# A minibinder interface on Immunity protein 50 from Chitinophaga

The target was Immunity protein 50 from Chitinophaga, or possibly one domain of it. The site combined a polar loop, an aromatic patch and a neighbouring stretch that ran from helix into loop. All structures were computed, and every effect on binding reflects a model's assessment of the interface, not a measurement.

Target sequence: MNFNFNDHYWHDSVLENIFIDRSDPGNNDSIEIVIKWHEDNSVSRLVFKNVYLFKAVMNFGIIANESIDIAYIAPSDDNDLVDFYSKWKGAYDHISLNCYVIKTSSTGSEIKILAETVEEVHLQ

Starting binder, 66 residues: GLPVDPNNPLEIVQYLKQMSMDERLEFLSKYKSYFSKNTFSKVIMGLAEDEEAKDKLLEVLKKPDQ

Predicted structure:
């Protein structure tokens, strides 16, 4: 199911899980995250498809929920997007990537995913 | 035809790494049309071990299908 990343109210929603499966590179390049939405306490699994870059900096020593401060699709001049395309000297301009960013408040986590799409599966 | 599954980028990369760079370039040039654009791009990225390899592999990507 197509998911409109920028049209959700992310603030105070909780990042519960991140799932990474690297057993089949090139055939399954997905990242899954589980979000508990603050607005209604519903739970969703977000599946990022055709991931080319995953960055995560998380502070496990801080004892707090991974409460989201802000999440957005970065503008097209994001350094990691520009670096990806320039690394391949324009040969991969046909691959349409979004730079998905999630930042938490109390724990100071930063997550960045370069992927083609994101889909939502409602869990609860 | 192909000795590999054209839909399996990992298998293709592993197969091609068993041969010389010249043999990889010949194979990719000959069989380019057997792969989807997405699969071909992933295989090229998996074989681009250094800048010289990257340059040679990108030339194959730029050539029209034969």

Initially, binder N8 and P9 met the target loop at N27 and G26. On binder helix 3, M45 lay against target Y52, W88 and Y92, while helix 4 followed target K87 to A91. Each trial mutated the binder and was compared with the current lead, at first the starting design.

## The polar loop and the aromatic patch

Trial 1 paired N8Q, in the N-terminal loop, with N38I, on helix 3, and scored about level with the current lead. N8 had hydrogen-bonded to target N27, while N38 only grazed target Y52 and E116. The variant could not be placed reliably, so the effects of the longer amide and the hydrophobic side chain were unknown. Neither was kept.

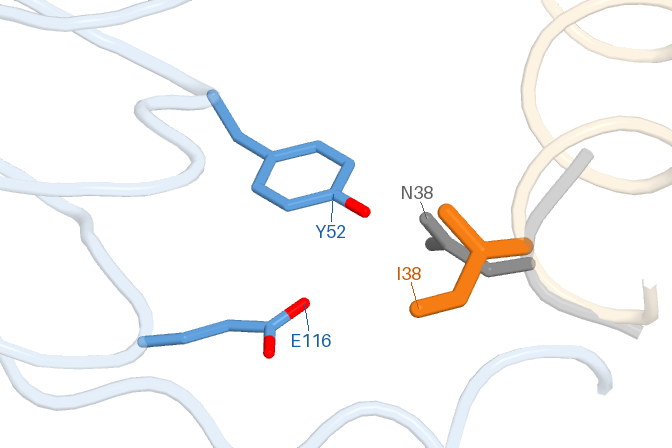
N38I near target Y52 and E116, with the old side chain in gray, the new one in orange and target residues in blue. Dashes in these pictures mark polar contacts in a single prediction; the discussion ignores those that don't recur across predictions.

In trial 2, P9A and L10G on helix 1 were predicted to impair binding. P9 had rested on target G26, and L10 had brushed target P25. The new binding mode was uncertain, but trading a rigid proline and a helix-favouring leucine for small residues may have loosened the start of the helix.

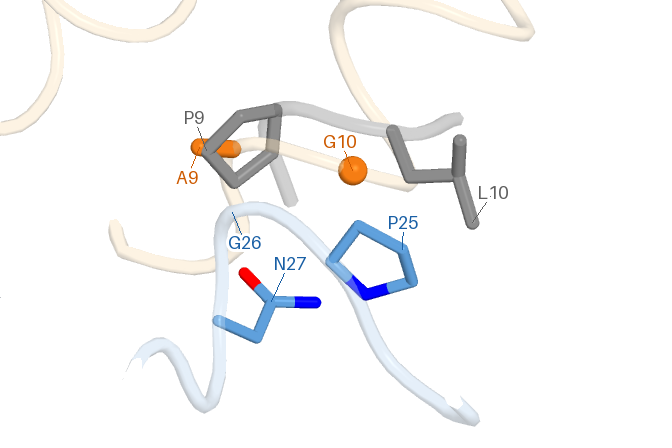
P9A and L10G beside target P25, G26 and N27.

Trial 3 combined A48S, in the loop after helix 3, with L58W, on helix 4, and scored below the current lead. A48 had touched target W88, and L58 had lain along target K89. No dependable complex emerged. A hydroxyl beside the target's ring, or a bulky indole in place of leucine, could have disturbed these nonpolar contacts.

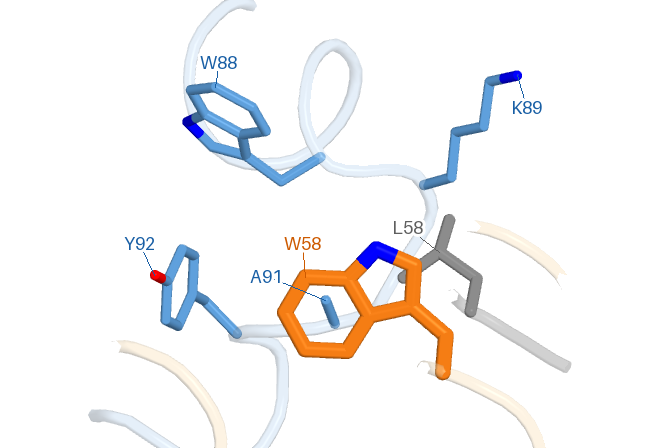
L58W with target W88, K89, A91 and Y92.

S41Y on helix 3 and D55E on helix 4, tested in trial 4, were predicted to impair binding. S41 had sat against target Y92, hydrogen-bonding to it through the binder backbone, and D55 had formed a salt bridge with target K89. Tyrosine may have been too large for so close an approach, although the variant's placement was too uncertain to tell.

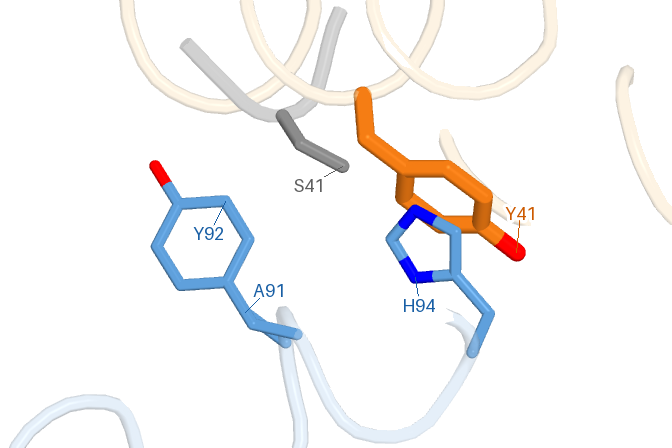
S41Y beside target A91, Y92 and H94.

Trial 5 introduced P9D and K42Q, which together scored below the current lead. Both original residues had contacted target G26, and K42, on helix 3, had also bonded to its backbone and paired with target D29. The new contacts were unresolved. Adding an acid and removing a positive charge plausibly suited this aspartate-bearing loop poorly.

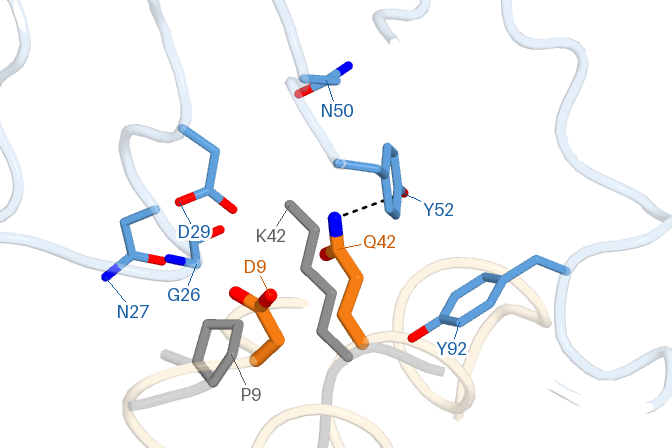
K42Q and P9D with target G26, N27, D29 and Y92.

In trial 6, L10N and the helix 4 mutation L61W were predicted to improve binding. Where leucine had only skimmed target P25, N10 packed against it, hydrogen-bonded to target D24 and reached target N27 through its backbone. W61 retained leucine's contact with target A91 and extended to H94. Elsewhere, binder N38 gained a hydrogen bond to target H94, and binder K54 settled against target K87. An amide at the polar loop and a broad ring at the opposite edge could each have helped. Both entered the current lead.

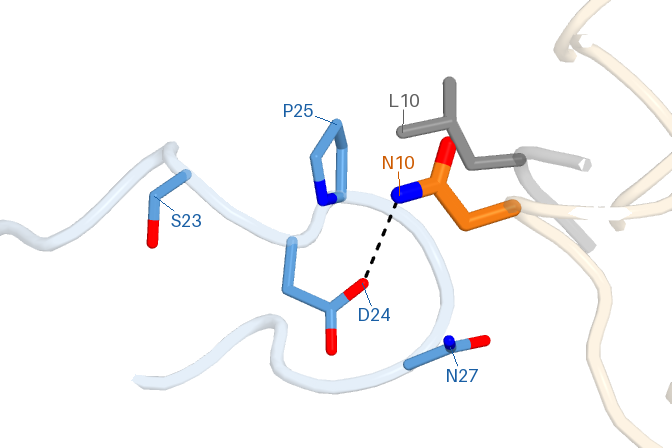
L10N beside target D24, P25 and N27.

## Helices 3 and 4 along the target's K87–I95 stretch

Trial 7, with N38L and the helix 4 mutation K54Q, left predicted binding essentially unchanged. L38 exchanged the hydrogen bond to target H94 for nonpolar contact with target I95. Q54 preserved lysine's bond to the target K87 backbone and its contact with W88, but no longer packed against K87. The positive charge at position 54 therefore seemed dispensable. The current lead was retained.

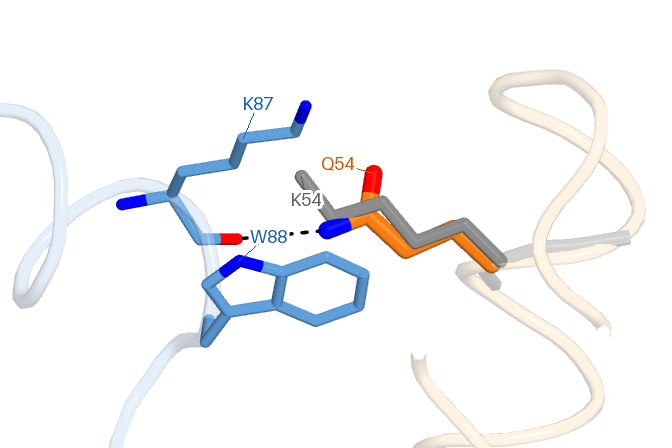
K54Q next to target K87 and W88.

L58Y and W61Y, in trial 8, scored below the current lead. Y58 kept leucine's contact with target K89, bonded to its backbone and touched target A91. Y61 bonded to the A91 backbone but lost tryptophan's contact with target H94. The N38 and K54 contacts gained in trial 6 also disappeared. The new hydrogen bonds apparently did not make up for these losses.

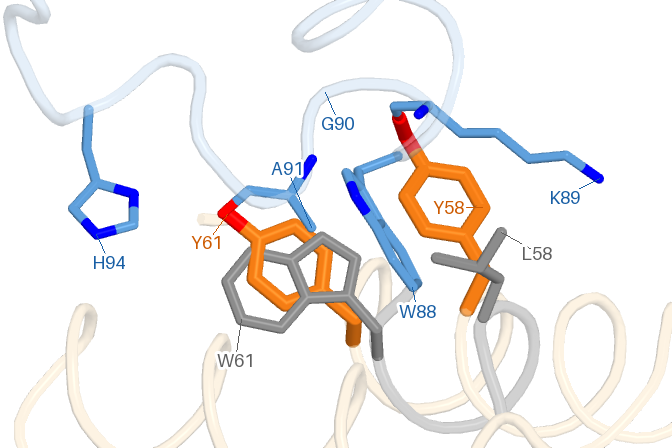
L58Y and W61Y along target K89, A91 and H94.

Trial 9 joined A48K to L58F and was predicted to impair binding severely. Alanine's contact with target W88 and leucine's with target K89 had no reliable counterparts, because the complex was poorly defined. A long cation near the target's lysines and a rigid ring in place of leucine were both possible causes.

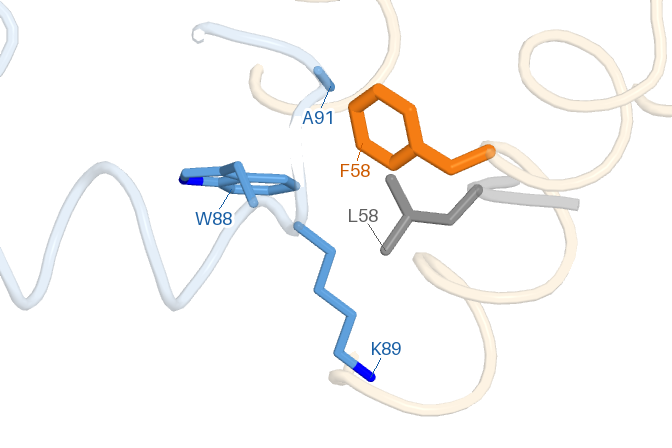
L58F, laid onto the earlier design's pose, with target W88, K89 and A91.

In trial 10, N38S and K54T scored below the current lead. N38 had bonded to target H94 and K54 had engaged target K87 and W88, but neither replacement held a steady contact. Given that the larger leucine and glutamine had been tolerated, serine and threonine were probably too short.

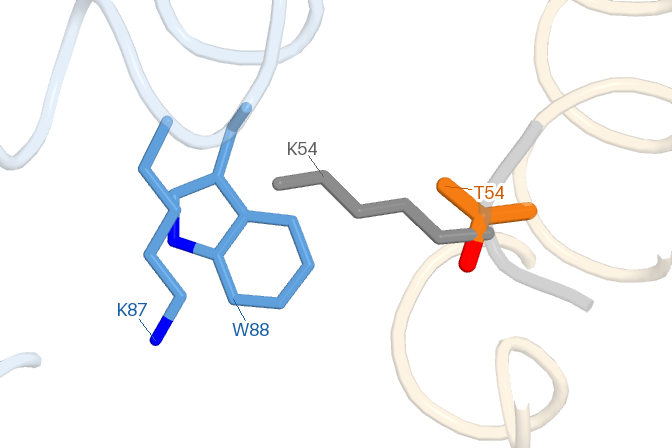
K54T opposite target K87 and W88.

Trial 11 tested S41D with L58I, a pair predicted to impair binding. In the current lead, S41 bonded to the target A91 backbone as well as meeting Y92, and L58 lay on target K89. The variant's position remained doubtful. Aspartate cannot ordinarily donate a hydrogen bond as serine does, and isoleucine branches closer to the backbone than leucine, so either might have spoiled the fit.

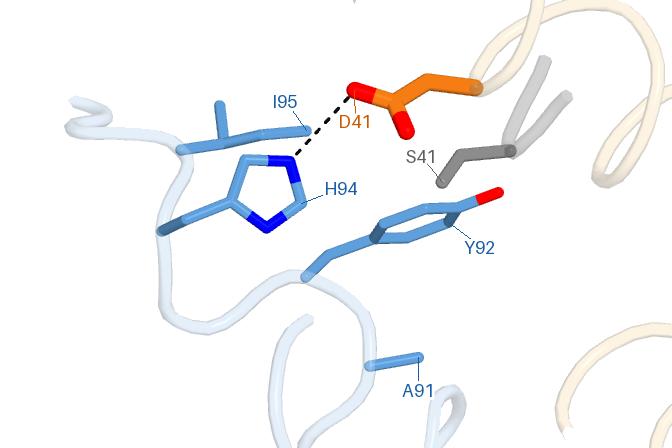
S41D among target A91, Y92, H94 and I95.

K42E and A48E, in trial 12, scored far below the current lead. K42 had donated a hydrogen bond to the target G26 backbone, and A48 had touched target W88. No trustworthy arrangement was found. Glutamate at position 42 would remove that donor and could repel target D29, while at position 48 it would put a charge against an aromatic face.

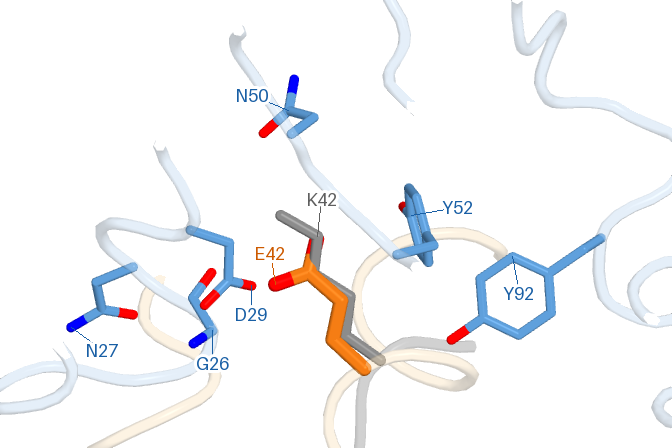
K42E, laid onto the earlier design's pose, near target G26, D29 and N50.

Trial 13 combined K37P, on helix 3, with D55E and was predicted to impair binding. P37 still touched target H94, as lysine had, but E55 lost aspartate's salt bridge to target K89, and binder K54 no longer packed on target K87. Charge alone thus seemed insufficient at position 55, though proline may also have strained its helix.

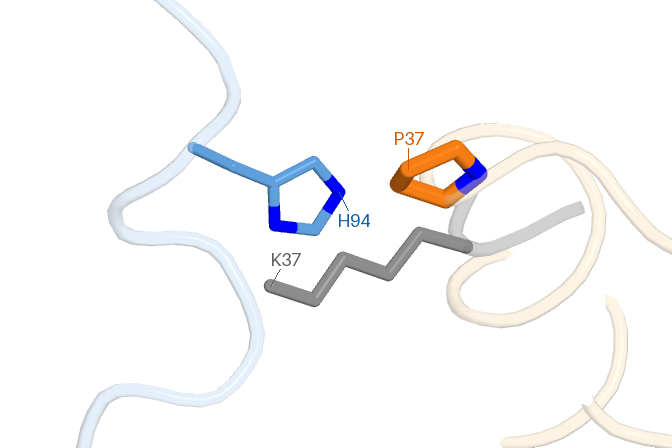
K37P beside target H94.

In trial 14, K54L and K62Y, both on helix 4, scored far above the current lead. L54 gave up lysine's contacts with target K87 and packed against W88 and K89. Y62 bonded to the backbone of target K89, a residue that K62 had scarcely reached. Binder E51 gained a salt bridge to target K89, and binder S41 a hydrogen bond to target H94. Removing positive charges near the target's lysines while adding nonpolar surface plausibly explained the gain, although neither mutation was tested alone. Both were carried forward.

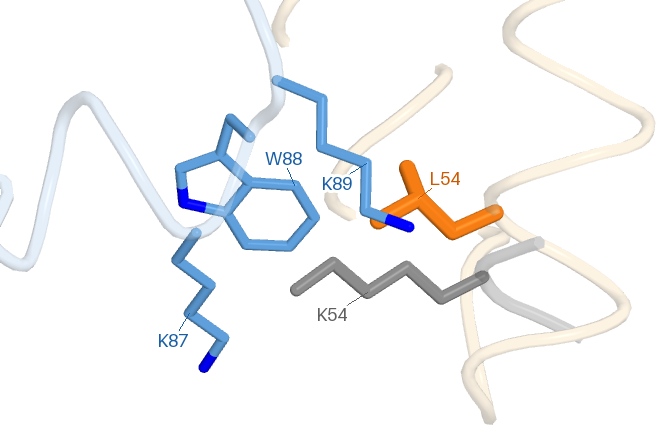
K54L against target K87, W88 and K89.

## The target's D24–N27 loop and the interface rim

P9L and N38K, in trial 15, were predicted to impair binding. L9 stayed on target G26 and added a backbone hydrogen bond to N27. K38 kept contact with target I95 but replaced the bond to H94 with a salt bridge to E116. Meanwhile, binder N10 lost its backbone bond to target N27, and binder K42 left target G26 for Y52. This disturbance at the loop may have outweighed the new charge pair.

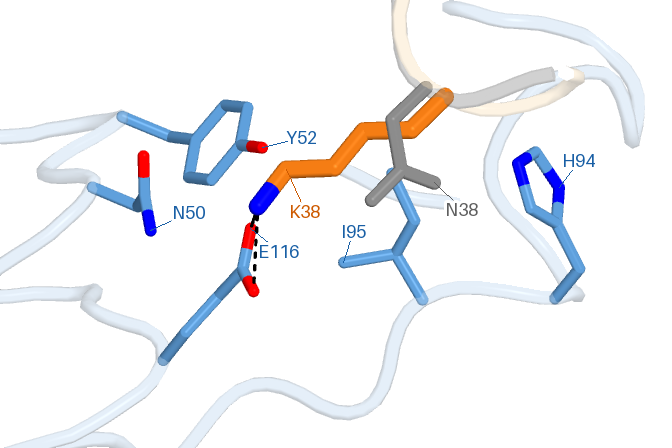
N38K with target H94, I95 and E116.

Trial 16 paired N10L with W61Y and scored below the current lead. Leucine lost asparagine's hydrogen bonds and only skirted target D24, P25 and N27. Y61 again traded contact with target H94 for a bond to the A91 backbone. Binder Y62 also bonded there, but binder S41 lost its bond to target H94. The result supported the pair from trial 6 without separating their contributions.

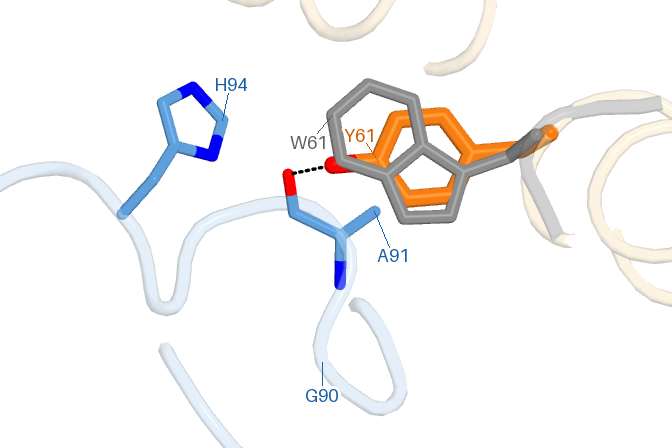
W61Y beside target G90, A91 and H94.

In trial 17, N8Y and the helix 3 mutation V43I were predicted to improve binding. Y8 packed against target N27 instead of hydrogen-bonding to it, and binder E11 formed a hydrogen bond to N27, despite lying near the like-charged target D24. Binder K42 ceased packing on target G26. Neither valine nor isoleucine at position 43 steadily touched the target, so any contribution there was presumably indirect. Both mutations joined the current lead.

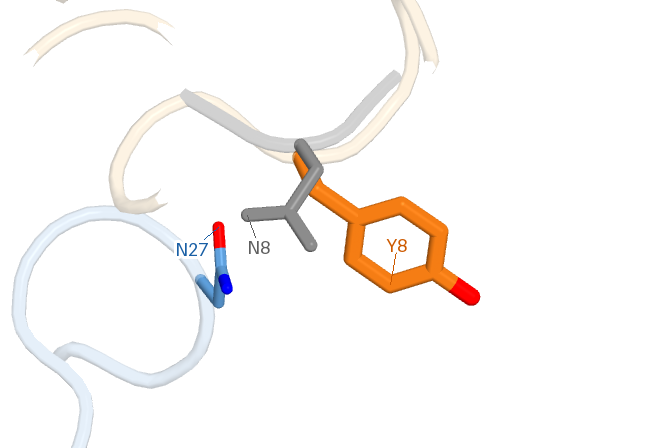
N8Y next to target N27.

Trial 18 combined P9L with E51Q, on helix 4, and scored far below the current lead. P9 had rested on target G26, and E51 had paired with target K89. The variant had no well-defined binding mode. Since P9L had been compatible with a defined complex in trial 15, neutralising E51 was a plausible cause of the larger drop, though the backgrounds differed.

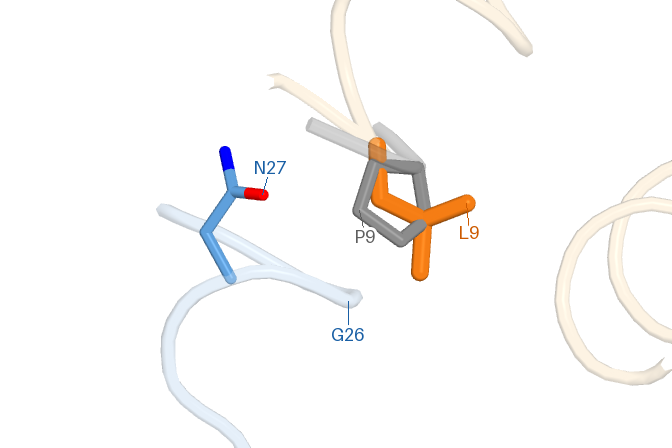
P9L beside target G26 and N27.

## What the target asked of a binder

The best design came from trial 17. It carried N8Y, L10N, V43I, K54L, L61W and K62Y, had a confidently predicted interface and scored far above the starting design.

Final binder: GLPVDPNYPNEIVQYLKQMSMDERLEFLSKYKSYFSKNTFSKIIMGLAEDEEALDKLLEVWYKPDQ

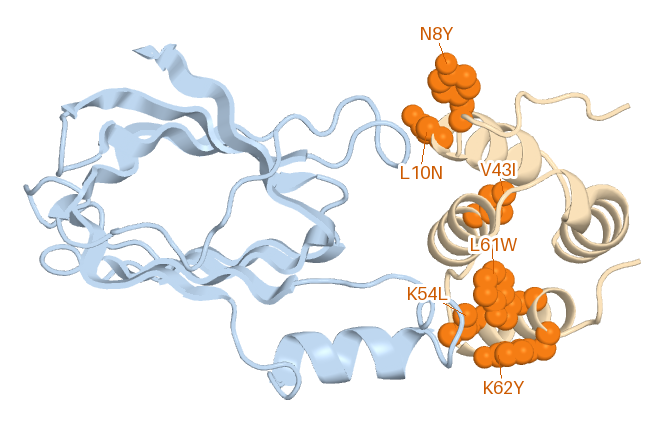
The final complex, with the target in pale blue, the binder in pale orange and side chains that differ from the start as orange spheres.

Because mutations came in pairs, preferences at single positions remained inferences. At the target's D24–N27 loop, the predictions favoured a binder with aromatic Y8, rigid P9, hydrogen-bonding N10 and lysine at position 42. In the centre, binder M45, never varied, covered target Y52, F84, W88 and Y92, while the small hydroxyl of binder S41 fitted beside target A91 and H94. Target H94 was also served by the amide of binder N38 and the broad ring of W61. Around target K89, the favoured binder residues were the acids E51 and D55, the leucines L54 and L58, and Y62 as a partner for the backbone.

The predictions argued against replacing binder P9, K42, A48 or L58, placing bulk or charge at position 41, lengthening D55, neutralising E51, or using short polar residues at 38 and 54. They also disfavoured adding a hydrogen bond at the expense of existing packing, as tyrosine did at position 61.